# Designing a nanobody against a bacterial DNA repair methyltransferase domain

The target is a bacterial methylated-DNA-[protein]-cysteine S-methyltransferase DNA binding domain-containing protein.

Target sequence: MQPFTRAVIEQIKSIPPGKVMTYGGVAAAAGSPRAARQVVRILHSMSAKYELPWHRVVNAKGEIALHDDESRFLQQSLLEDEGVEIGIGGRIDLAVYGI

Starting nanobody, numbered sequentially along the chain: QVQLVESGGGLVQAGDSLRLSCAASGRTRDILAFAWFRQAPGKEREFVAAIFRVTGRTYYADSVRGRFTISKDNAKNTVNLRMNSLKSEDTAIYYCAAEMPFSYGSYDDEEAYIYWGQGTQVTVSS

The two are predicted to dock like this:
């Protein structure tokens, strides 16, 4: 496993319940601030295998970025169960919930 | 990890009804969908029905639509398949499966499902 991939996995695992990070924030914390797309690819390939809390990663606007409706509804449900408020337009207040 | 355990299989006659149950345990909160697949002797495993955990939306293979009903009980982490008007061609091992987010494939592709039960035999005699 490449060092960046391991760092991304560890960073995502460290996000506490009720908090979120952005894809770019994860990339920066893993040592490559411009690699947000690679974080997306790691989530797609590794979340099931490593049981990542993938639902705690959102885009830079604080939005759930998944394309299919069922996955978006699941992510919203998981975040709401952890006490995260999801506002109008599906936005999460990153000042309150972001780390 | 998710564990799935099927029950309710057996020997019945054509025209009868049967209810299969699937108990899920472990990290069940991340489950996107439950499905039933079946495999008859000498055939490939085929999709039967799926239910999405949050919305409750259901889908059925054409061969079972109108005869089978999939349902869930989120409090008990169970999914059920009620099978009415059974035919001899329904004879198969029935498998419960669970889809996680970021899986490859759609709800009717077995590749979308990472967790599988051991299977339960349904035999429909004429």
């Amino acid at each position: 496993m490449q060092p960046f991939t391991r760092a991304v996995i560890e960073q995502i695992k460290s996000i506490p319940p009720g908090k979120v990070m952005t894809y770019g924030g994860v990339a920066a914390a893993a040592g490559s601030p411009r690699a947000a797309r690679q974080v997306v690819r790691i989530l797609h390939s590794m979340s099931a295998k490593y049981e990542l809390p993938w639902h705690r990663v959102v885009n830079a606007k604080g939005e759930i970025a998944l394309h299919d409706d069922e996955s978006r509804f699941l992510q919203q449900s998981l975040l709401e169960d952890e006490g995260v408020e999801i506002g109008i337009g599906g936005r999460i207040d990153l000042a309150v919930y972001g780390i | 990890q998710v564990q799935l355990v099927e029950s309710g299989g057996g020997l019945v006659q054509a025209g009868d009804s049967l209810r299969l149950s699937c108990a899920a345990s472990g990290r069940t909160r991340d489950i996107l969908a439950f499905a039933w697949f079946r495999q008859a002797p000498g055939k490939e495993r085929e999709f039967v029905a799926a239910i999405f955990r949050v919305t409750g939306r259901t889908y059925y293979a054409d061969s079972v639509r109108g005869r089978f009903t999939i349902s869930k009980d989120n409090a008990k982490n169970t999914v059920n398949l009620r099978m009415n008007s059974l035919k001899s061609e329904d004879t198969a091992i029935y498998y419960c499966a669970a889809e996680m987010p970021f899986s490859y494939g759609s709800y009717d592709d077995e590749e979308a499902y990472i967790y599988w039960g051991q299977g339960t035999q349904v035999t429909v005699s004429s």

Every structure and binding outcome described here comes from computation rather than measurement.

## CDR2 and the edges of CDR3

The first variant makes Phe52→Tyr and Arg53→Leu in the nanobody's CDR2, and the modelled interface deteriorates. Phe52 originally rests against the target's Glu70, while Arg53 grazes the target's Leu74. The variant has no reliable placement, so neither mutation can be singled out, and the starting design remains the running best.

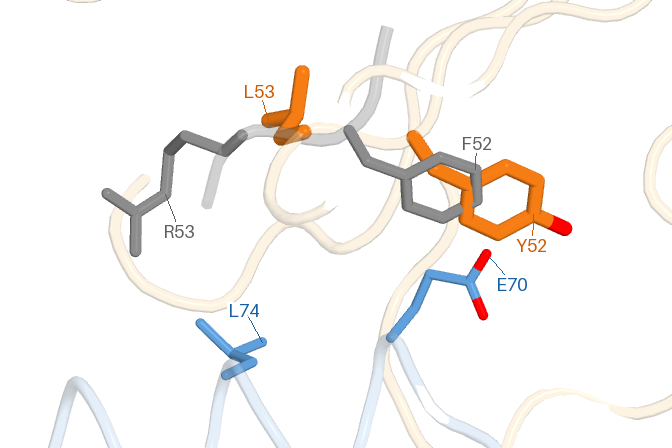
Phe52→Tyr and Arg53→Leu near the target's Glu70 and Leu74, with old side chains in gray, new ones in orange and target residues in blue. In every panel, a dashed line is a polar contact in that particular model; the text counts only contacts that most of the models share.

With Asp109→Ser and Glu110→Pro in CDR3, the modelled interface improves, and both are carried forward. Neither position holds a steady contact before or after. Shedding negative charge or stiffening the loop might help, but the contacts offer no explanation.

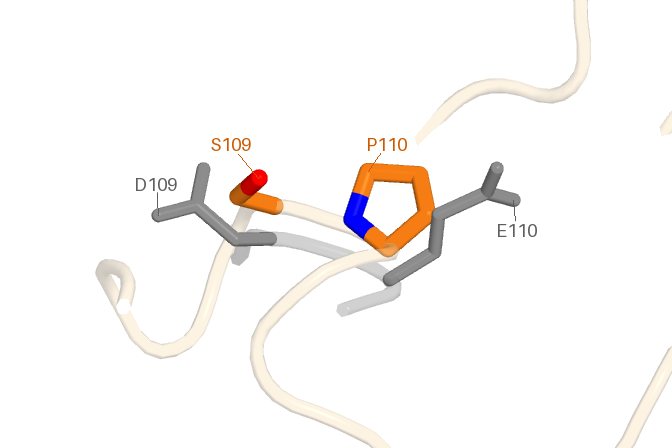
Asp109→Ser and Glu110→Pro, with no target residue near enough to draw.

Ile114→Leu, late in CDR3, leaves the modelled interface essentially unchanged. These similarly sized hydrophobic side chains both just brush the target's Ala48, and the running best keeps isoleucine.

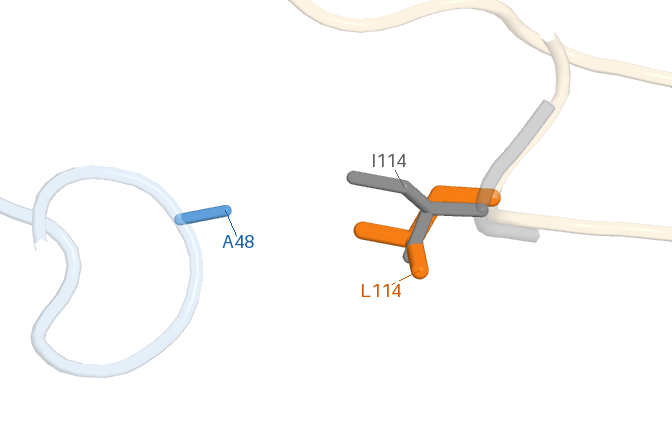
Ile114→Leu beside the target's Ala48.

## Around the target's Glu70

Combining Ile31→Leu and Leu32→Asn in CDR1 with Thr55→Asp in CDR2 makes the modelled interface deteriorate sharply. In the running best, Ile31 skims the target's Leu74, Leu32 lies against Glu70 and Leu74, and Thr55 hydrogen-bonds to Glu70 while touching Phe73. The variant has no dependable pose and is dropped. Asparagine gives up a nonpolar surface and aspartate could repel Glu70, so either might contribute.

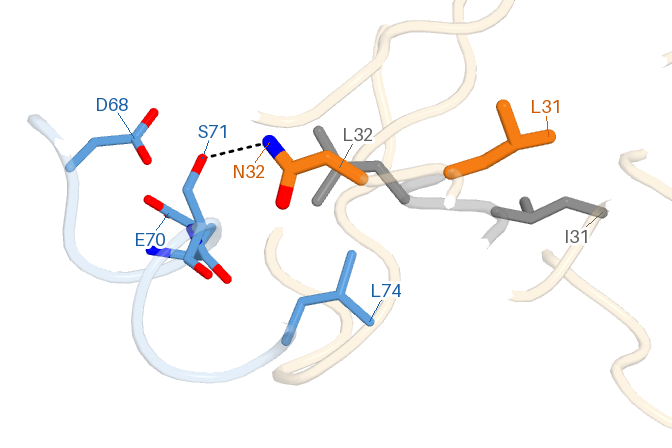
Leu32→Asn and Ile31→Leu with the target's Asp68, Glu70, Ser71 and Leu74.

The modelled interface also deteriorates badly with Phe52→Arg and Thr55→Ile in CDR2, which are discarded. Arginine might seem a natural partner for the target's Glu70, but it replaces the ring resting there, and isoleucine lacks the hydroxyl that bonds to that glutamate. With no trustworthy pose, these remain possible causes only.

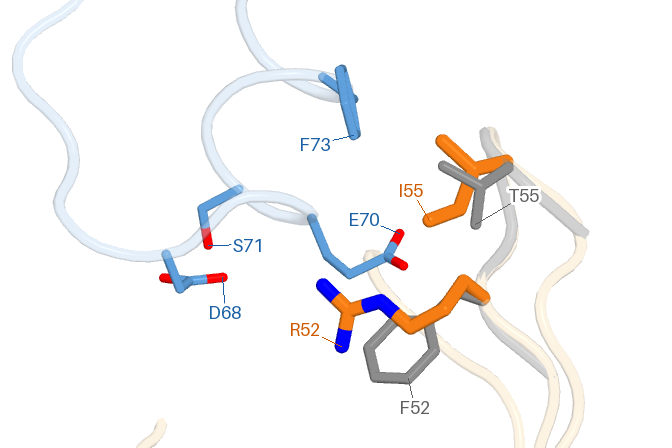
Thr55→Ile and Phe52→Arg, overlaid on the earlier design's pose, near the target's Asp68, Glu70, Ser71 and Phe73.

## Arg29 in CDR1 and Phe102 in CDR3

Under Arg29→Leu and Phe102→Gln, the modelled interface deteriorates severely. The nanobody's Arg29 leans on the target's Leu78, close to the like charge of the target's Arg56. Its Phe102 nestles among His44, Ser47, Trp54 and Leu66. Any relief of charge repulsion is not enough, and the variant, which finds no clear pose, is set aside.

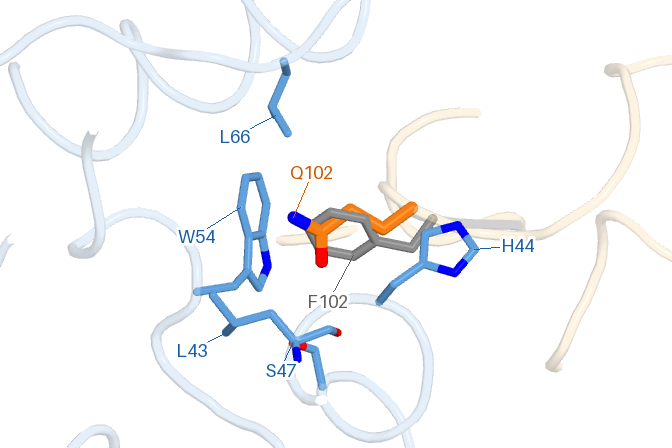
Phe102→Gln among the target's Leu43, His44, Ser47, Trp54 and Leu66.

Phe102→Ile on its own makes the modelled interface deteriorate steeply, so phenylalanine stays. The pose becomes uncertain even though isoleucine is hydrophobic. The pocket by the target's His44 and Trp54 probably needs the reach and flat face of a ring, which glutamine also lacks.

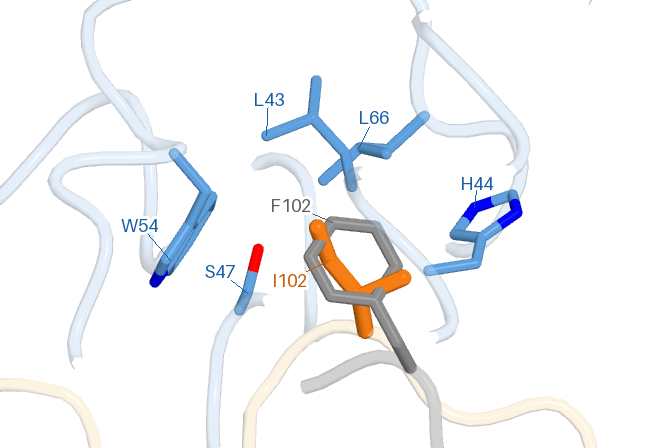
Phe102→Ile among the target's Leu43, His44, Ser47, Trp54 and Leu66.

## Where CDR1 and CDR2 meet the target

The next variant joins Arg27→Lys and Leu32→Ser in CDR1 to Phe52→Glu in CDR2, and the modelled interface deteriorates greatly. Arg27 had lain along the target's Glu51 and hydrogen-bonded to its backbone. Lysine keeps that charge, but serine shrinks the side chain covering Leu74, and glutamate brings a like charge toward Glu70. No convincing pose separates these effects, and none of the mutations is kept.

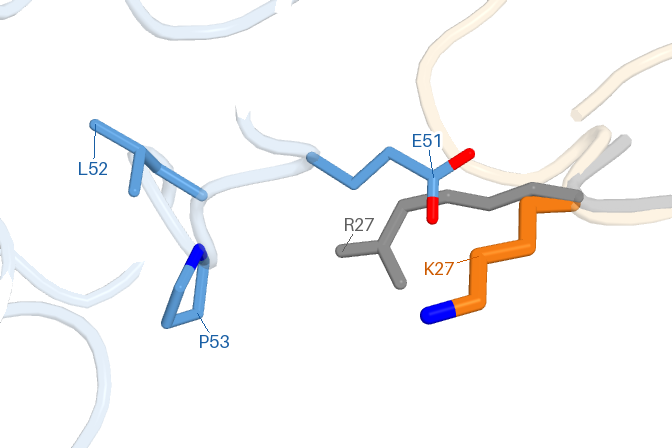
Arg27→Lys, overlaid on the earlier design's pose, beside the target's Glu51, Leu52 and Pro53.

Leu32→Phe in CDR1 and Val54→Leu in CDR2 make the modelled interface deteriorate heavily and are rejected. Both original residues press on one target helix, Leu32 at Glu70 and Leu74, and Val54 at Phe73, Leu74 and Ser77. The larger replacements may crowd this surface, though the variant's placement is too uncertain to show it.

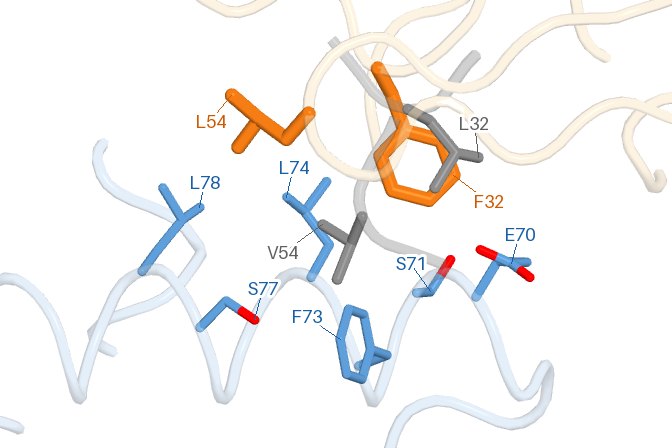
Leu32→Phe and Val54→Leu along the target helix that includes Glu70, Phe73, Leu74 and Ser77.

When CDR1 takes Arg27→Val and Arg29→Leu, the modelled interface deteriorates drastically, and the running best keeps both arginines. They had reached the target's Glu51 and Leu78 respectively, and without them no firm pose emerges. Losing their length, hydrogen bonding or positive charge could be responsible.

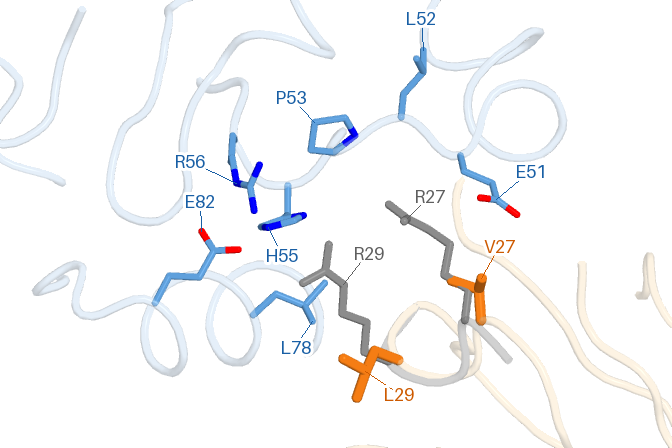
Arg29→Leu and Arg27→Val near the target's Glu51, Arg56, Leu78 and Glu82.

Pairing Ile31→Val in CDR1 with Phe52→Tyr in CDR2 leaves the modelled interface about level, and neither is adopted. Valine still grazes the target's Leu74 and tyrosine still rests on Glu70, although the nanobody's Arg29 slips off Leu78. Tyrosine thus looks tolerable, which casts suspicion on Arg53→Leu in the first variant without isolating it.

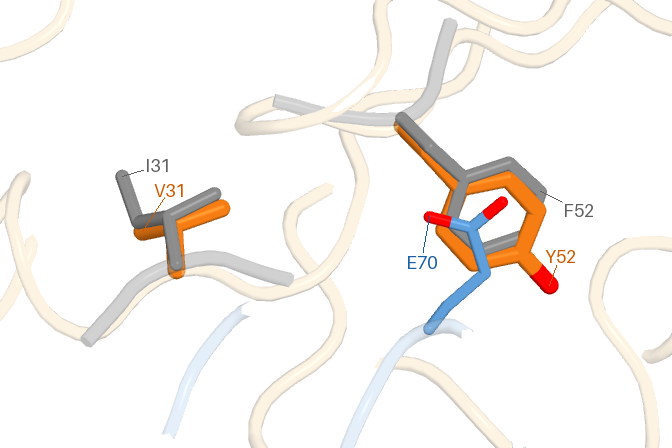
Phe52→Tyr and Ile31→Val, with the target's Glu70.

Arg53→Thr and Thr55→Ser, both in CDR2, make the modelled interface improve, giving a new running best. Position 53 loses its faint touch on the target's Leu74. Ser55 keeps the hydrogen bond to Glu70 and the contact with Phe73, but no longer presses against Glu70. A smaller hydroxyl side chain may fit more comfortably, though the credit belongs to the pair.

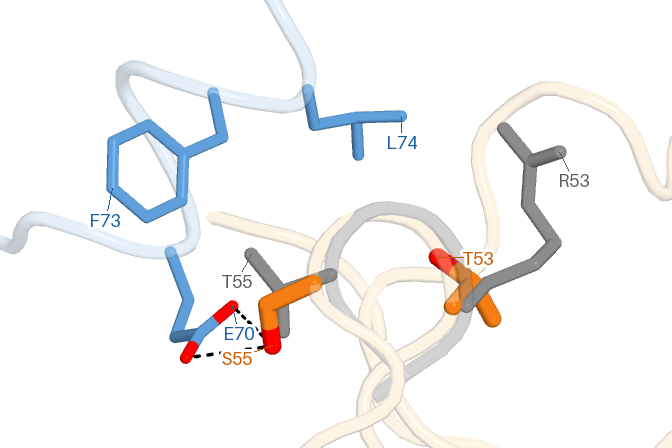
Thr55→Ser and Arg53→Thr near the target's Glu70, Phe73 and Leu74.

## The rim of the interface

The modelled interface improves with Glu99→Arg in CDR3, and the mutation is carried forward. Neither side chain steadily touches the target, but the nanobody's Arg29 gains a salt bridge to the target's Asp81. The charge reversal may act indirectly, by adjusting the loops or by suiting a site with several acidic residues.

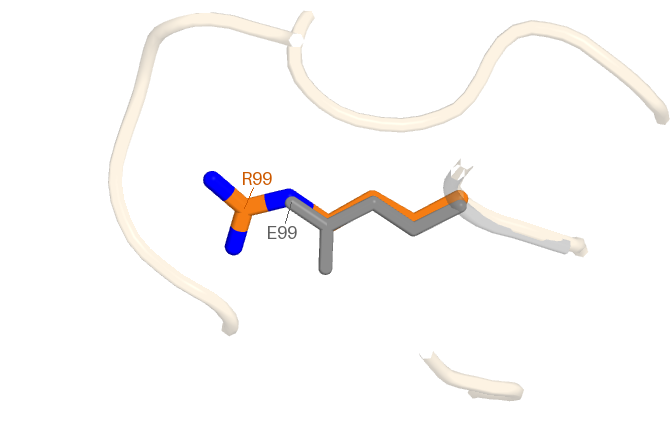
Glu99→Arg, with no target residue within drawing range.

A variant carries Asp30→Ser in CDR1 with Tyr104→Lys and Ile114→Leu in CDR3. The modelled interface improves, and all three join the running best. Asp30's hydrogen bond to the target's Trp54 gives way to light serine contacts with Trp54, Leu74 and Leu78. Position 104 loses a slight contact with His44, and Leu114 still brushes Ala48. Since Ile114→Leu was neutral alone, the other mutations are likelier contributors, perhaps by removing a charge from hydrophobic surroundings or making the nanobody more positive.

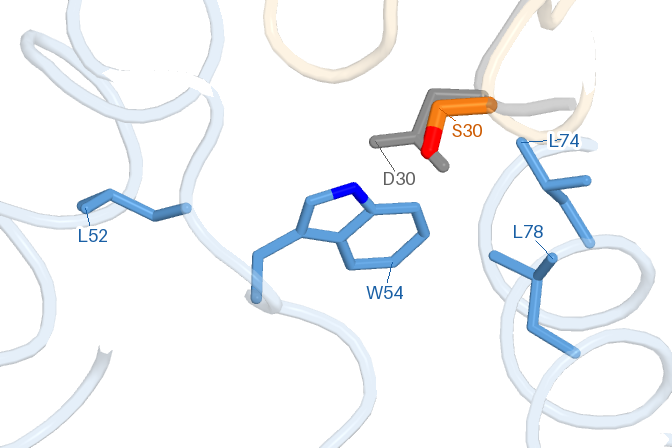
Asp30→Ser beside the target's Leu52, Trp54, Leu74 and Leu78.

## Between the target's Trp54 and Phe73

With Ser30→Thr in CDR1 and Phe102→Gly in CDR3, the modelled interface deteriorates dramatically, and both are dropped. Thr30 skims the target's Leu74 and Leu78 but no longer Trp54. Phe102 had filled the space among Leu43, His44, Ser47, Trp54 and Leu66, whereas glycine only just reaches His44. The emptied pocket is the likely main cause, consistent with the isoleucine result.

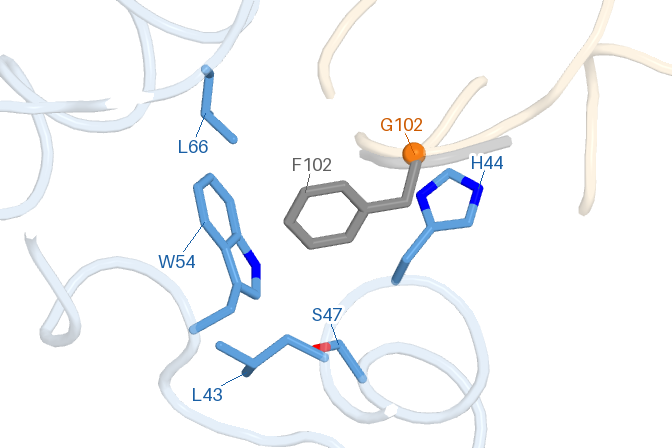
Phe102→Gly among the target's Leu43, His44, Ser47, Trp54 and Leu66.

Ile31→Met in CDR1 and Ser55→Thr in CDR2 make the modelled interface deteriorate, so the running best stands. Methionine remains marginal at the target's Leu74, while threonine keeps the hydrogen bond and presses on Glu70 again. The nanobody's Leu32 gains contact with Ser71 and its Met100 with Ala48, but Phe102 loses Leu43 and Ser47. That loosening may outweigh the gains, though it cannot be pinned on either mutation.

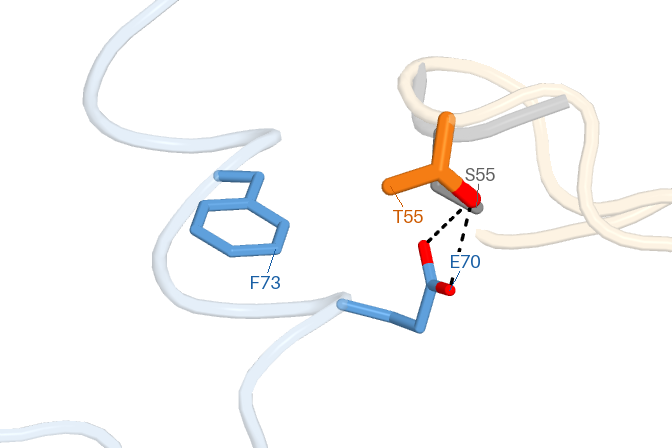
Ser55→Thr beside the target's Glu70 and Phe73.

After Val54→Ile in CDR2 and Pro101→Phe in CDR3, the modelled interface deteriorates substantially, and neither is retained. Isoleucine keeps valine's contacts with the target's Phe73 and Leu74. Phenylalanine adds Leu66 and Ser71 to proline's Trp54 and Leu74. The nanobody's Ser30 now contacts and hydrogen-bonds to Trp54, while its framework Gln1 loses a backbone hydrogen bond to Glu51. These mostly added contacts do not explain the decline, but proline may be needed to shape the loop beside Phe102.

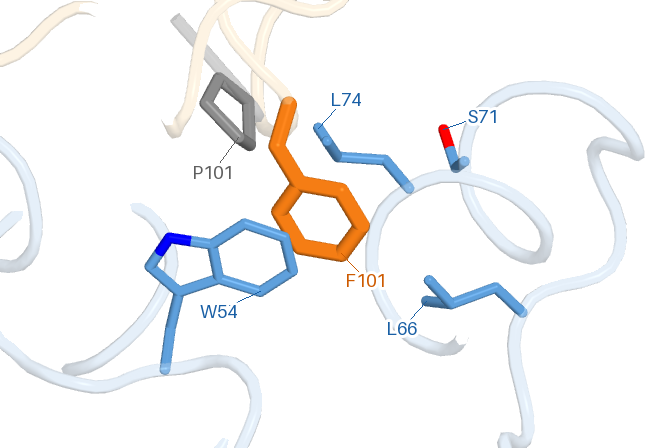
Pro101→Phe among the target's Trp54, Leu66, Ser71 and Leu74.

## What this target wants

The best design overall carries Asp30→Ser, Arg53→Thr, Thr55→Ser, Glu99→Arg, Tyr104→Lys, Asp109→Ser, Glu110→Pro and Ile114→Leu. Its modelled interface improves greatly on the start and is predicted with confidence.

Its sequence is: QVQLVESGGGLVQAGDSLRLSCAASGRTRSILAFAWFRQAPGKEREFVAAIFTVSGRTYYADSVRGRFTISKDNAKNTVNLRMNSLKSEDTAIYYCAARMPFSKGSYDSPEAYLYWGQGTQVTVSS

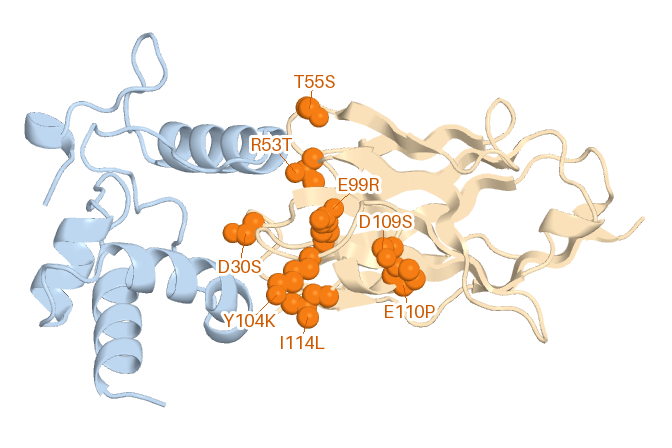
The whole final complex, with the target in pale blue, the nanobody in pale orange and side chains that differ from the start as orange spheres.

The predictions most clearly favor phenylalanine at nanobody position 102, in the pocket formed by the target's Leu43, His44, Ser47, Trp54 and Leu66. They also favor compact nonpolar side chains around the target's Leu74, supplied by Leu32, Val54 and Pro101. The target's Glu70 is suited by a ring at position 52 and a small hydroxyl side chain at 55.

At the rim, the favored design uses Arg27 and Arg29 for salt bridges to the target's Glu51 and Asp81, and Gln1 for a backbone hydrogen bond to Glu51. Removing acidic residues at nanobody positions 30, 99, 109 and 110 accompanies predicted gains, although only the change at 99 is tested alone.

The predictions argue against replacing the Phe102 ring with a smaller side chain. On the weaker evidence of combined mutations, they also disfavor placing acids near the target's Glu70, stripping out the CDR1 arginines and adding bulk around the target's Leu74.